# Designing a nanobody against Pontibacter Immunity protein 53

The target is Immunity protein 53 from Pontibacter.

Target sequence: MVFEFYLGGYGRDNNFNIILRDKNLYISTYHSIPLPEHFKLIQTDCDNDWLYLISYLKSCRWNKRYDSEILDGTQWELKVKGNGININSYGSNSYPQEFDEFLGILNRLIKSTGYSIVK

Starting nanobody sequence: EVQLLESGGGLVQPGGSLRLSCAASGFTDDSYQESWVRQAPGKGPEWVSGIYVRNGNTYYADSVKGRFTISRDNSKNTLYLQMNSLRAEDTAVYYCAKRKLLVLDPNSSYRGQGTLVTVSS

The two are predicted to dock like this:
């Protein structure tokens, strides 16, 4: 299964990169200077918040691209493949209607890291 | 192999202009953040401008808004920084940087050797 998520932007203090590898989510953050920071890890095996996130994404129908005329602000990308999900979407200050709920679920999943991802 | 080569720095008078270039090779997709970062003598690095390569959106530090313009030539895989109305405080070594967004890799961020811009009468 593929799960890859980015949300950030050059004018933001935090940029988040989340990658699934071998049933673990590796979460890194960095400042607007593009240097790697420390990675944190969440095991997804038997995790109820992970299972809920995957179930939620099965019902999502996202366009490939979400654009706006706003030049500053948030960039995001989500790629999810497997378990009946095929999402490959990105956007700039524009989002599918399910995005806020997706972030809410994701933020519960990553709560132990101390991170909170906001638009 | 990934390489970044900056050029176009030099000595310029206040109020003058320079155009910096960053030639990139070895990059194979469009999921990168590209940016210019500068470091003045005796100071830490300062982010100047960025572009999200996938959609072309551009971003600027407040200190350079209205004076600097970032752009990209996709056919040449080259990042540019047009610097106008230069001031003494713009004196720095300018670096281009790239970061791949959807890869778990501590080596997903790249920076060139830099090009010196000196703004002095």

All structures and outcomes here are computed predictions that have not been tested experimentally.

## L102T

The starting design is the current lead, and its CDR3 residue L102 rests against the target's strand residues E4, F5, Y6 and E77. What does a smaller, polar threonine do here?

The variant ranks lower and is dropped. Its position on the target is uncertain, but threonine probably covers this surface less well than leucine.

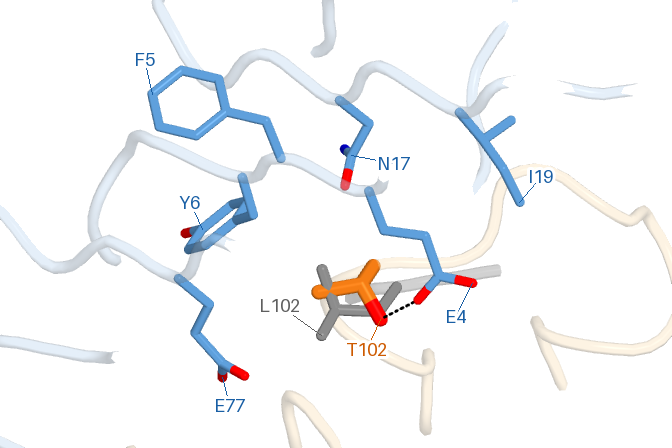
L102T, with the old side chain gray, the new one orange, and target residues including E4, F5, Y6 and E77 blue. The close-ups each come from a single predicted structure, whose polar contacts are dashed; the description keeps to bonds found in a majority of the models.

## P106E

Further along CDR3, P106 touches the target's F39. How does a flexible, charged glutamate compare?

It ranks about the same, so the current lead stays. No reliable placement emerges, though the tie suggests that proline's rigid ring is not essential.

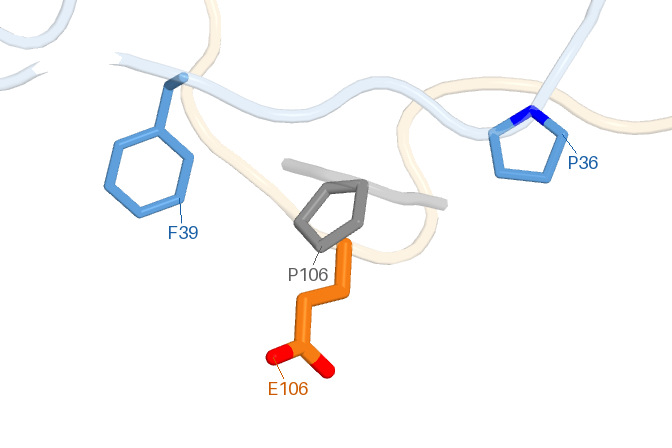
P106E beside target residues P36 and F39.

## L104M

The binder's L104, in CDR3, lies against the target's I19, R21, Y26 and F39. Does an unbranched methionine make a difference?

Predicted binding is essentially unchanged, and leucine stays. Methionine's contacts are uncertain, but one hydrophobic side chain may simply stand in for another.

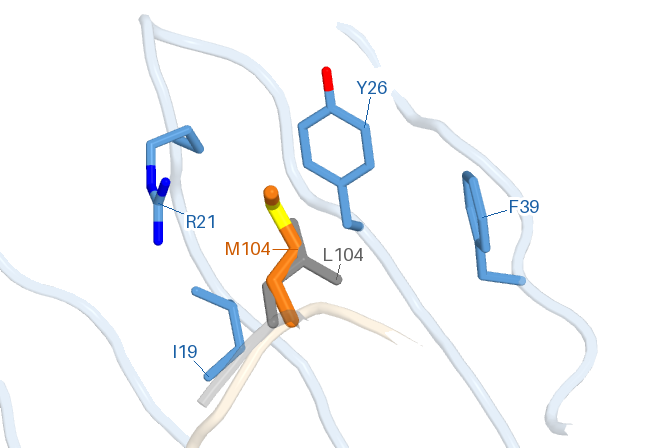
L104M with target residues I19, R21, Y26 and F39.

## T58K

In CDR2, T58 only grazes the target's L71 and D72. What happens with a positive lysine near that aspartate?

The variant ties with the current lead and is set aside. Lysine just brushes L71 and forms no salt bridge with D72, which may explain the tie.

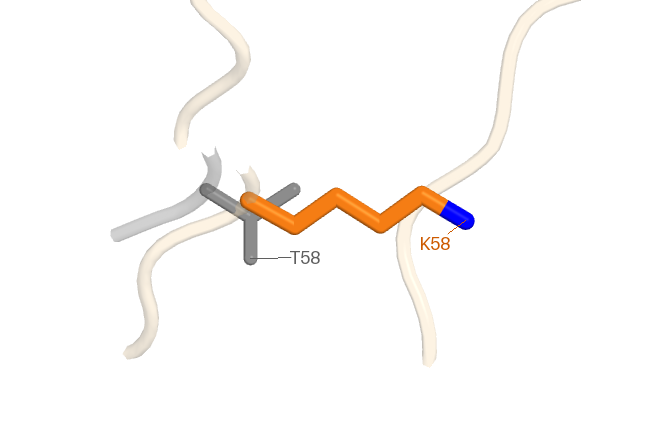
T58K, with no target residue near enough to draw.

## Q33A

The binder's Q33, in CDR1, hydrogen bonds to the target's Y6, N15 and Y30 and leans on Y10. What follows from trimming it to alanine?

The change is predicted to impair binding, so glutamine stays. The modelled complex is unreliable, but a methyl group cannot make those hydrogen bonds, a likely reason for the loss.

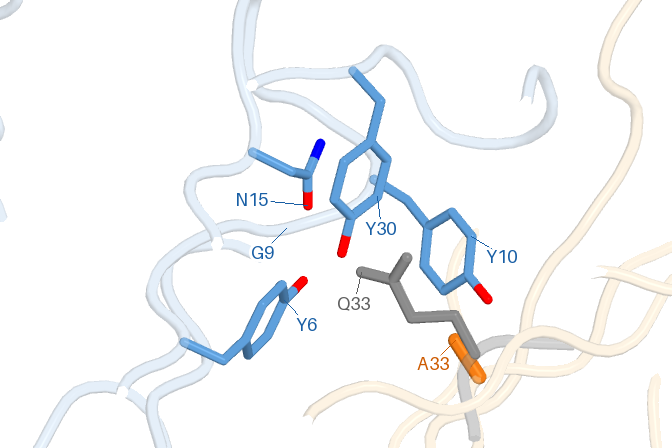
Q33A among target residues Y6, Y10, N15 and Y30.

## E34M

Next in CDR1, E34 makes a backbone hydrogen bond to the target's Y10. How does an uncharged methionine fare?

The ranking holds steady, and the current lead remains. M34 has no lasting contact with the target, so the backbone bond seems to matter little on its own.

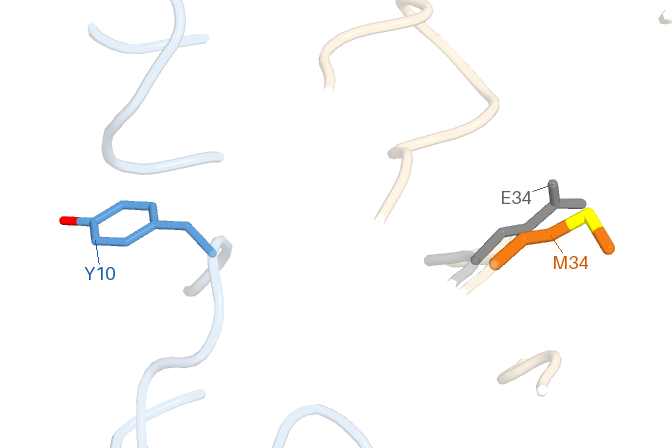
E34M next to the target's Y10.

## N55V

N55 in CDR2 makes only glancing contact with the target's R65, Q75 and S92. What does a hydrophobic valine do beside these polar residues?

It ranks level with the current lead and is not kept. Its placement is unclear, but asparagine probably has little contact to lose.

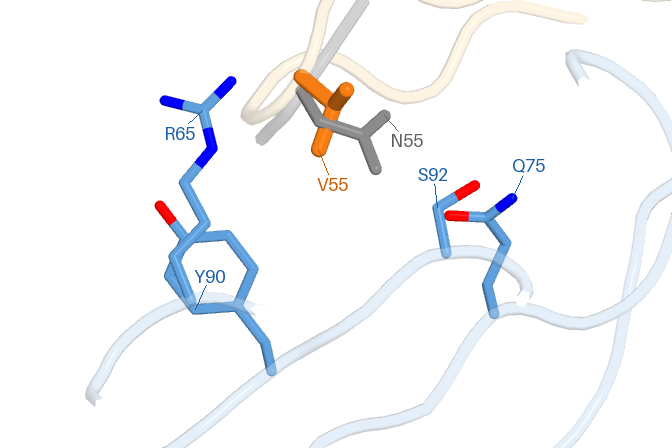
N55V with target residues R65, Q75, Y90 and S92.

## N57S

The binder's N57, also in CDR2, hydrogen bonds to the target's S92. Does shortening it to serine matter?

Predicted binding stays much the same, and asparagine remains. The structure is too uncertain to tell whether serine replaces the bond or the bond is dispensable.

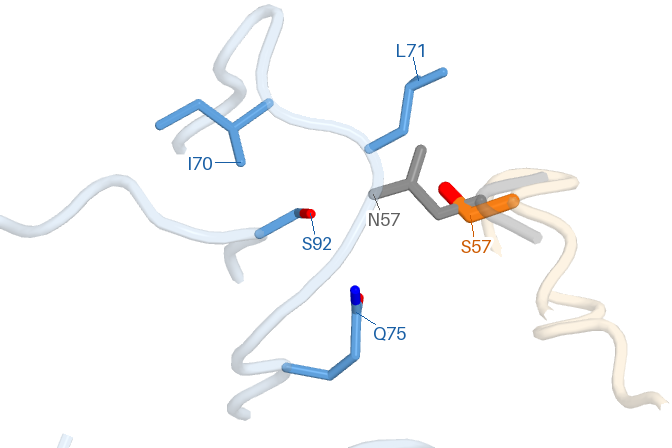
N57S near target residues I70, L71, Q75 and S92.

## Q33D

Back in CDR1, Q33 meets the target's Y6, Y10, N15 and Y30. How does a shorter, acidic aspartate do?

This variant ranks about the same and is not adopted. Its contacts cannot be read with confidence, but aspartate's side chain can accept hydrogen bonds, which may be why it fares better than alanine.

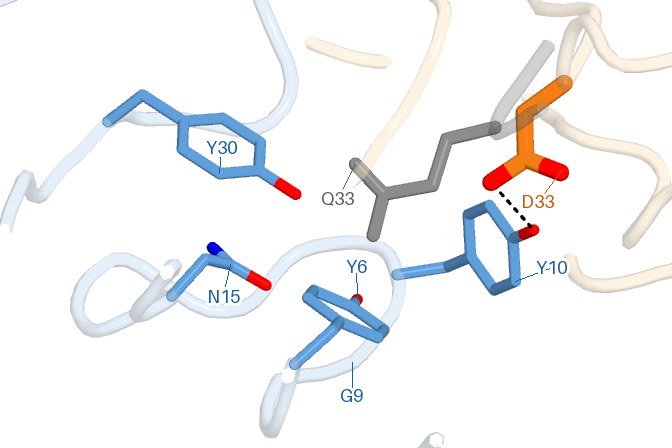
Q33D among target residues Y6, Y10, N15 and Y30.

## T58I

The binder's T58 skims the target's L71 and D72. What if it becomes isoleucine, also branched but nonpolar?

There is no real shift in rank, so threonine stays. I58 makes no persistent contact; together with T58K, this suggests a peripheral position.

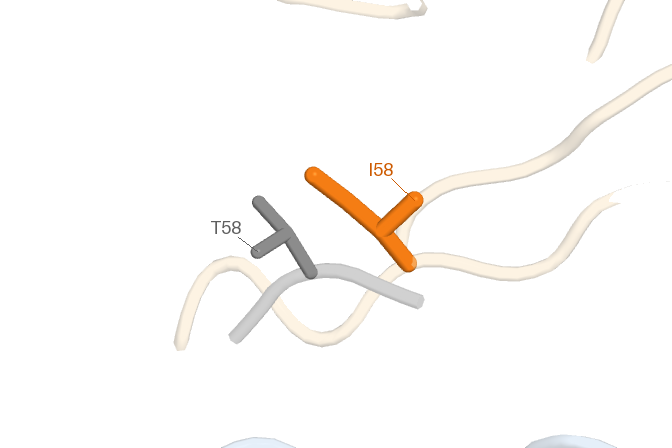
T58I, with no target residue within drawing range.

## S109E

Near the end of CDR3, S109 sits against the target's loop residue P34. What is the effect of glutamate here?

The variant ranks lower and is discarded. It has no dependable placement, but a charge may be costly beside proline's nonpolar ring.

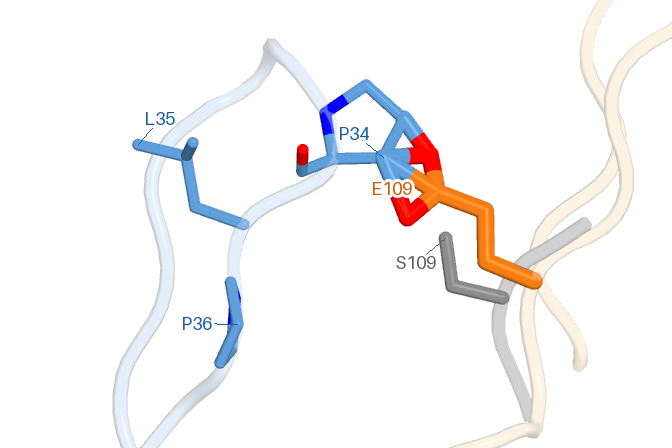
S109E beside target residues P34, L35 and P36.

## S109M

What if the binder's S109, still against the target's P34, becomes a long but neutral methionine?

The result is a tie, and serine stays. M109 keeps the contact with P34, which now also touches the binder's V37 in place of A97. Since length is tolerated, glutamate's charge looks the likelier cause of its setback.

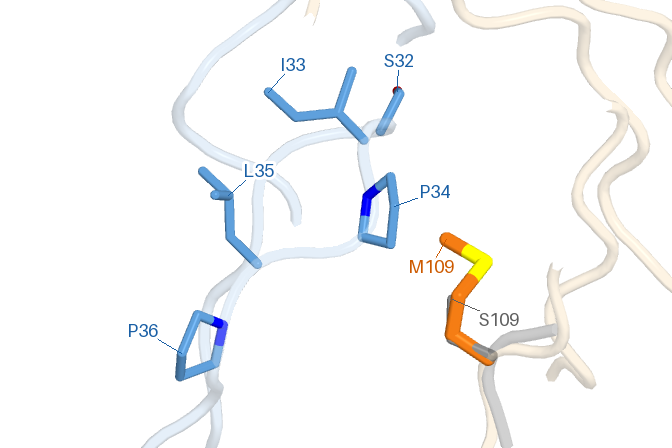
S109M along the target loop from S32 to P36.

## Q33Y

The binder's Q33 contacts the target's N15 and the tyrosines Y6, Y10 and Y30. How does another tyrosine fare among them?

It is predicted to impair binding and is rejected. The geometry is uncertain, though the ring may crowd the site. Taken with alanine and aspartate, this suggests a preference for a polar side chain of moderate size.

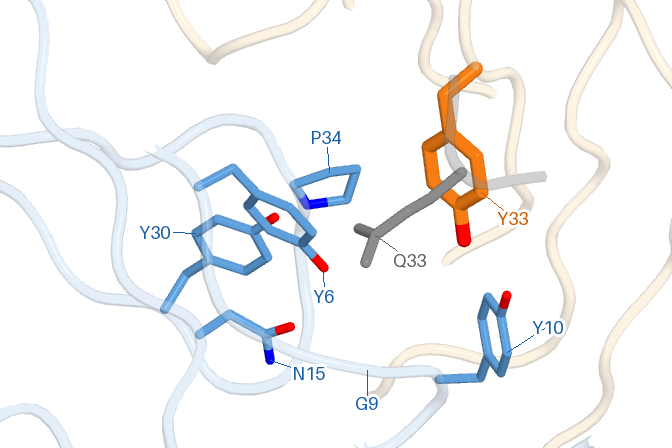
Q33Y with target residues Y6, Y10, N15, Y30 and P34.

## R99S

In CDR3, R99 lies against the target's Y30. What comes of exchanging it for a small serine?

The variant ranks lower, so arginine stays. No trustworthy arrangement is found, but serine probably lacks the reach to cover the tyrosine ring.

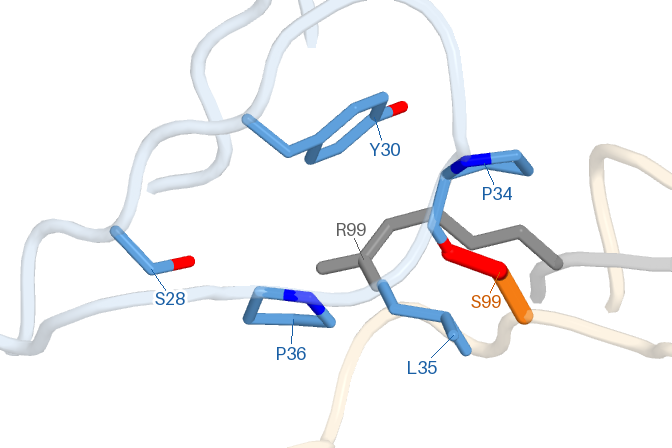
R99S near target residues S28, Y30 and P34.

## V103G

V103 in CDR3 scarcely reaches the target's I19. What happens when glycine removes its side chain?

The variant ranks higher and becomes the current lead. G103 makes a backbone hydrogen bond to the target's E4, perhaps because glycine permits a loop shape that valine resists.

Elsewhere, the binder's Y59 gains a hydrogen bond to the backbone of target L71 and stops packing against target Q75. Binder K65 loses its salt bridge to target D72, and binder L104 leaves target F39.

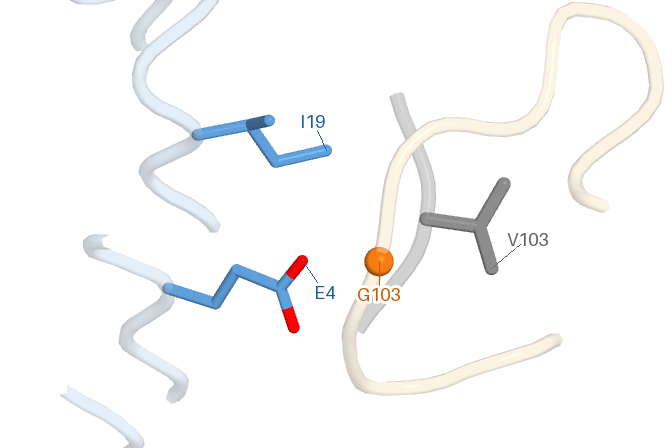
V103G with target residues E4 and I19.

## K100R

In the current lead, which carries V103G, CDR3 residue K100 has no stable contact with the target. Does arginine, also positive, behave differently?

The change is predicted to improve binding and is carried forward. R100 only brushes the target's N17, but the binder's Q33 and S35 gain hydrogen bonds to the target's Y10. The benefit may therefore be indirect, through the way CDR1 sits on the target.

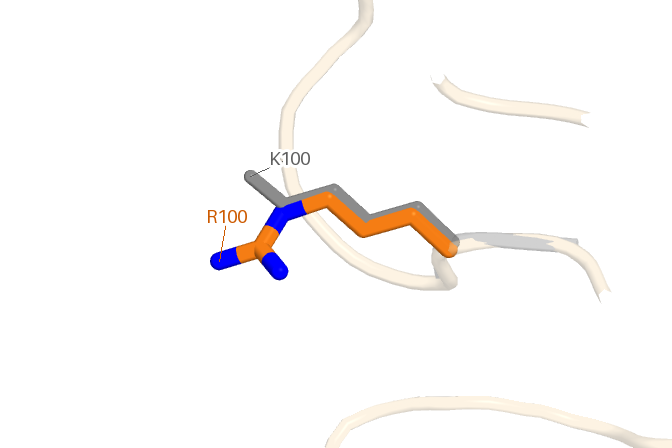
K100R, with no target residue close enough to show.

## L104P

With V103G and K100R in place, the binder's L104 rests on the target's N17. What does a rigid proline do in this part of CDR3?

It ranks higher and joins the current lead. P104 still touches N17, and the binder's S109 gains a hydrogen bond to the backbone of target P34. Proline may steady the loop in a way methionine cannot, although L104M belongs to a different background.

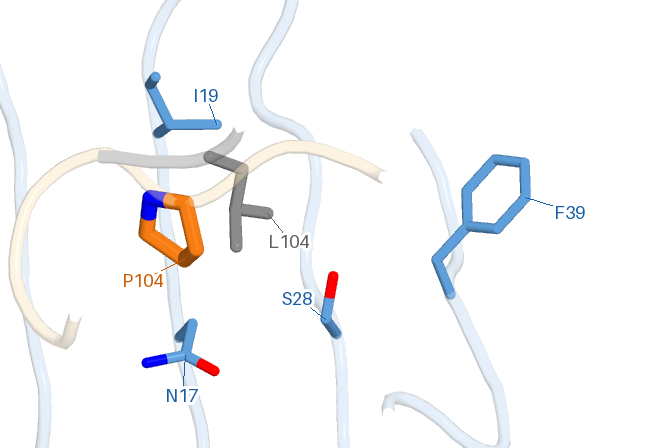
L104P with target residues N17, I19, S28 and F39.

## V103G, K100R and L104P together

The best design combines these changes and ranks far higher than the start. Its interface is predicted with moderate confidence.

Final sequence: EVQLLESGGGLVQPGGSLRLSCAASGFTDDSYQESWVRQAPGKGPEWVSGIYVRNGNTYYADSVKGRFTISRDNSKNTLYLQMNSLRAEDTAVYYCAKRRLLGPDPNSSYRGQGTLVTVSS

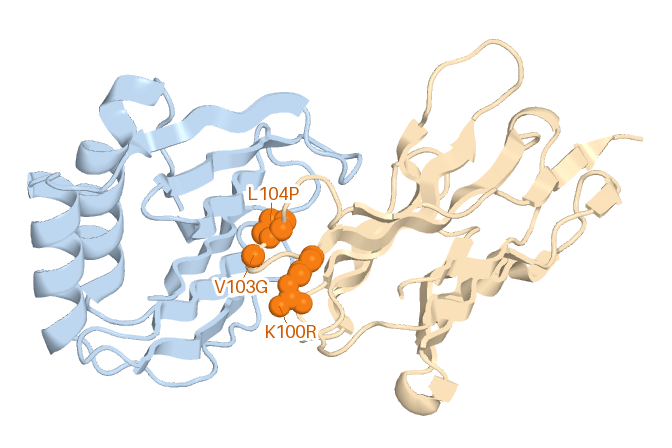
The final complex, with the target pale blue, the binder pale orange, and V103G, K100R and L104P as orange spheres.

## What this target wants from a binder

The predictions favor a binder that meets the target's Y6, Y10 and Y30 with both packing and hydrogen bonds. On the binder, they point to a moderately sized polar residue at 33, a long arginine at 99, a hydrophobic leucine at 102 and an uncharged residue at 109.

In the final model, the binder's aromatic W47, Y52 and Y59 also surround target Y10, and binder R54 forms a salt bridge with target E77. Binder L101 covers target Y6, while binder V37 and P45 meet target I33. No variant tests these binder positions.

The predicted gains come from CDR3, with glycine at 103, then arginine at 100, then proline at 104, apparently through loop shape and hydrogen bonding more than added bulk. The changes tried at binder positions 34, 55, 57, 58 and 106 make little difference. The predictions disfavor alanine or tyrosine at 33, serine at 99, threonine at 102 and glutamate at 109.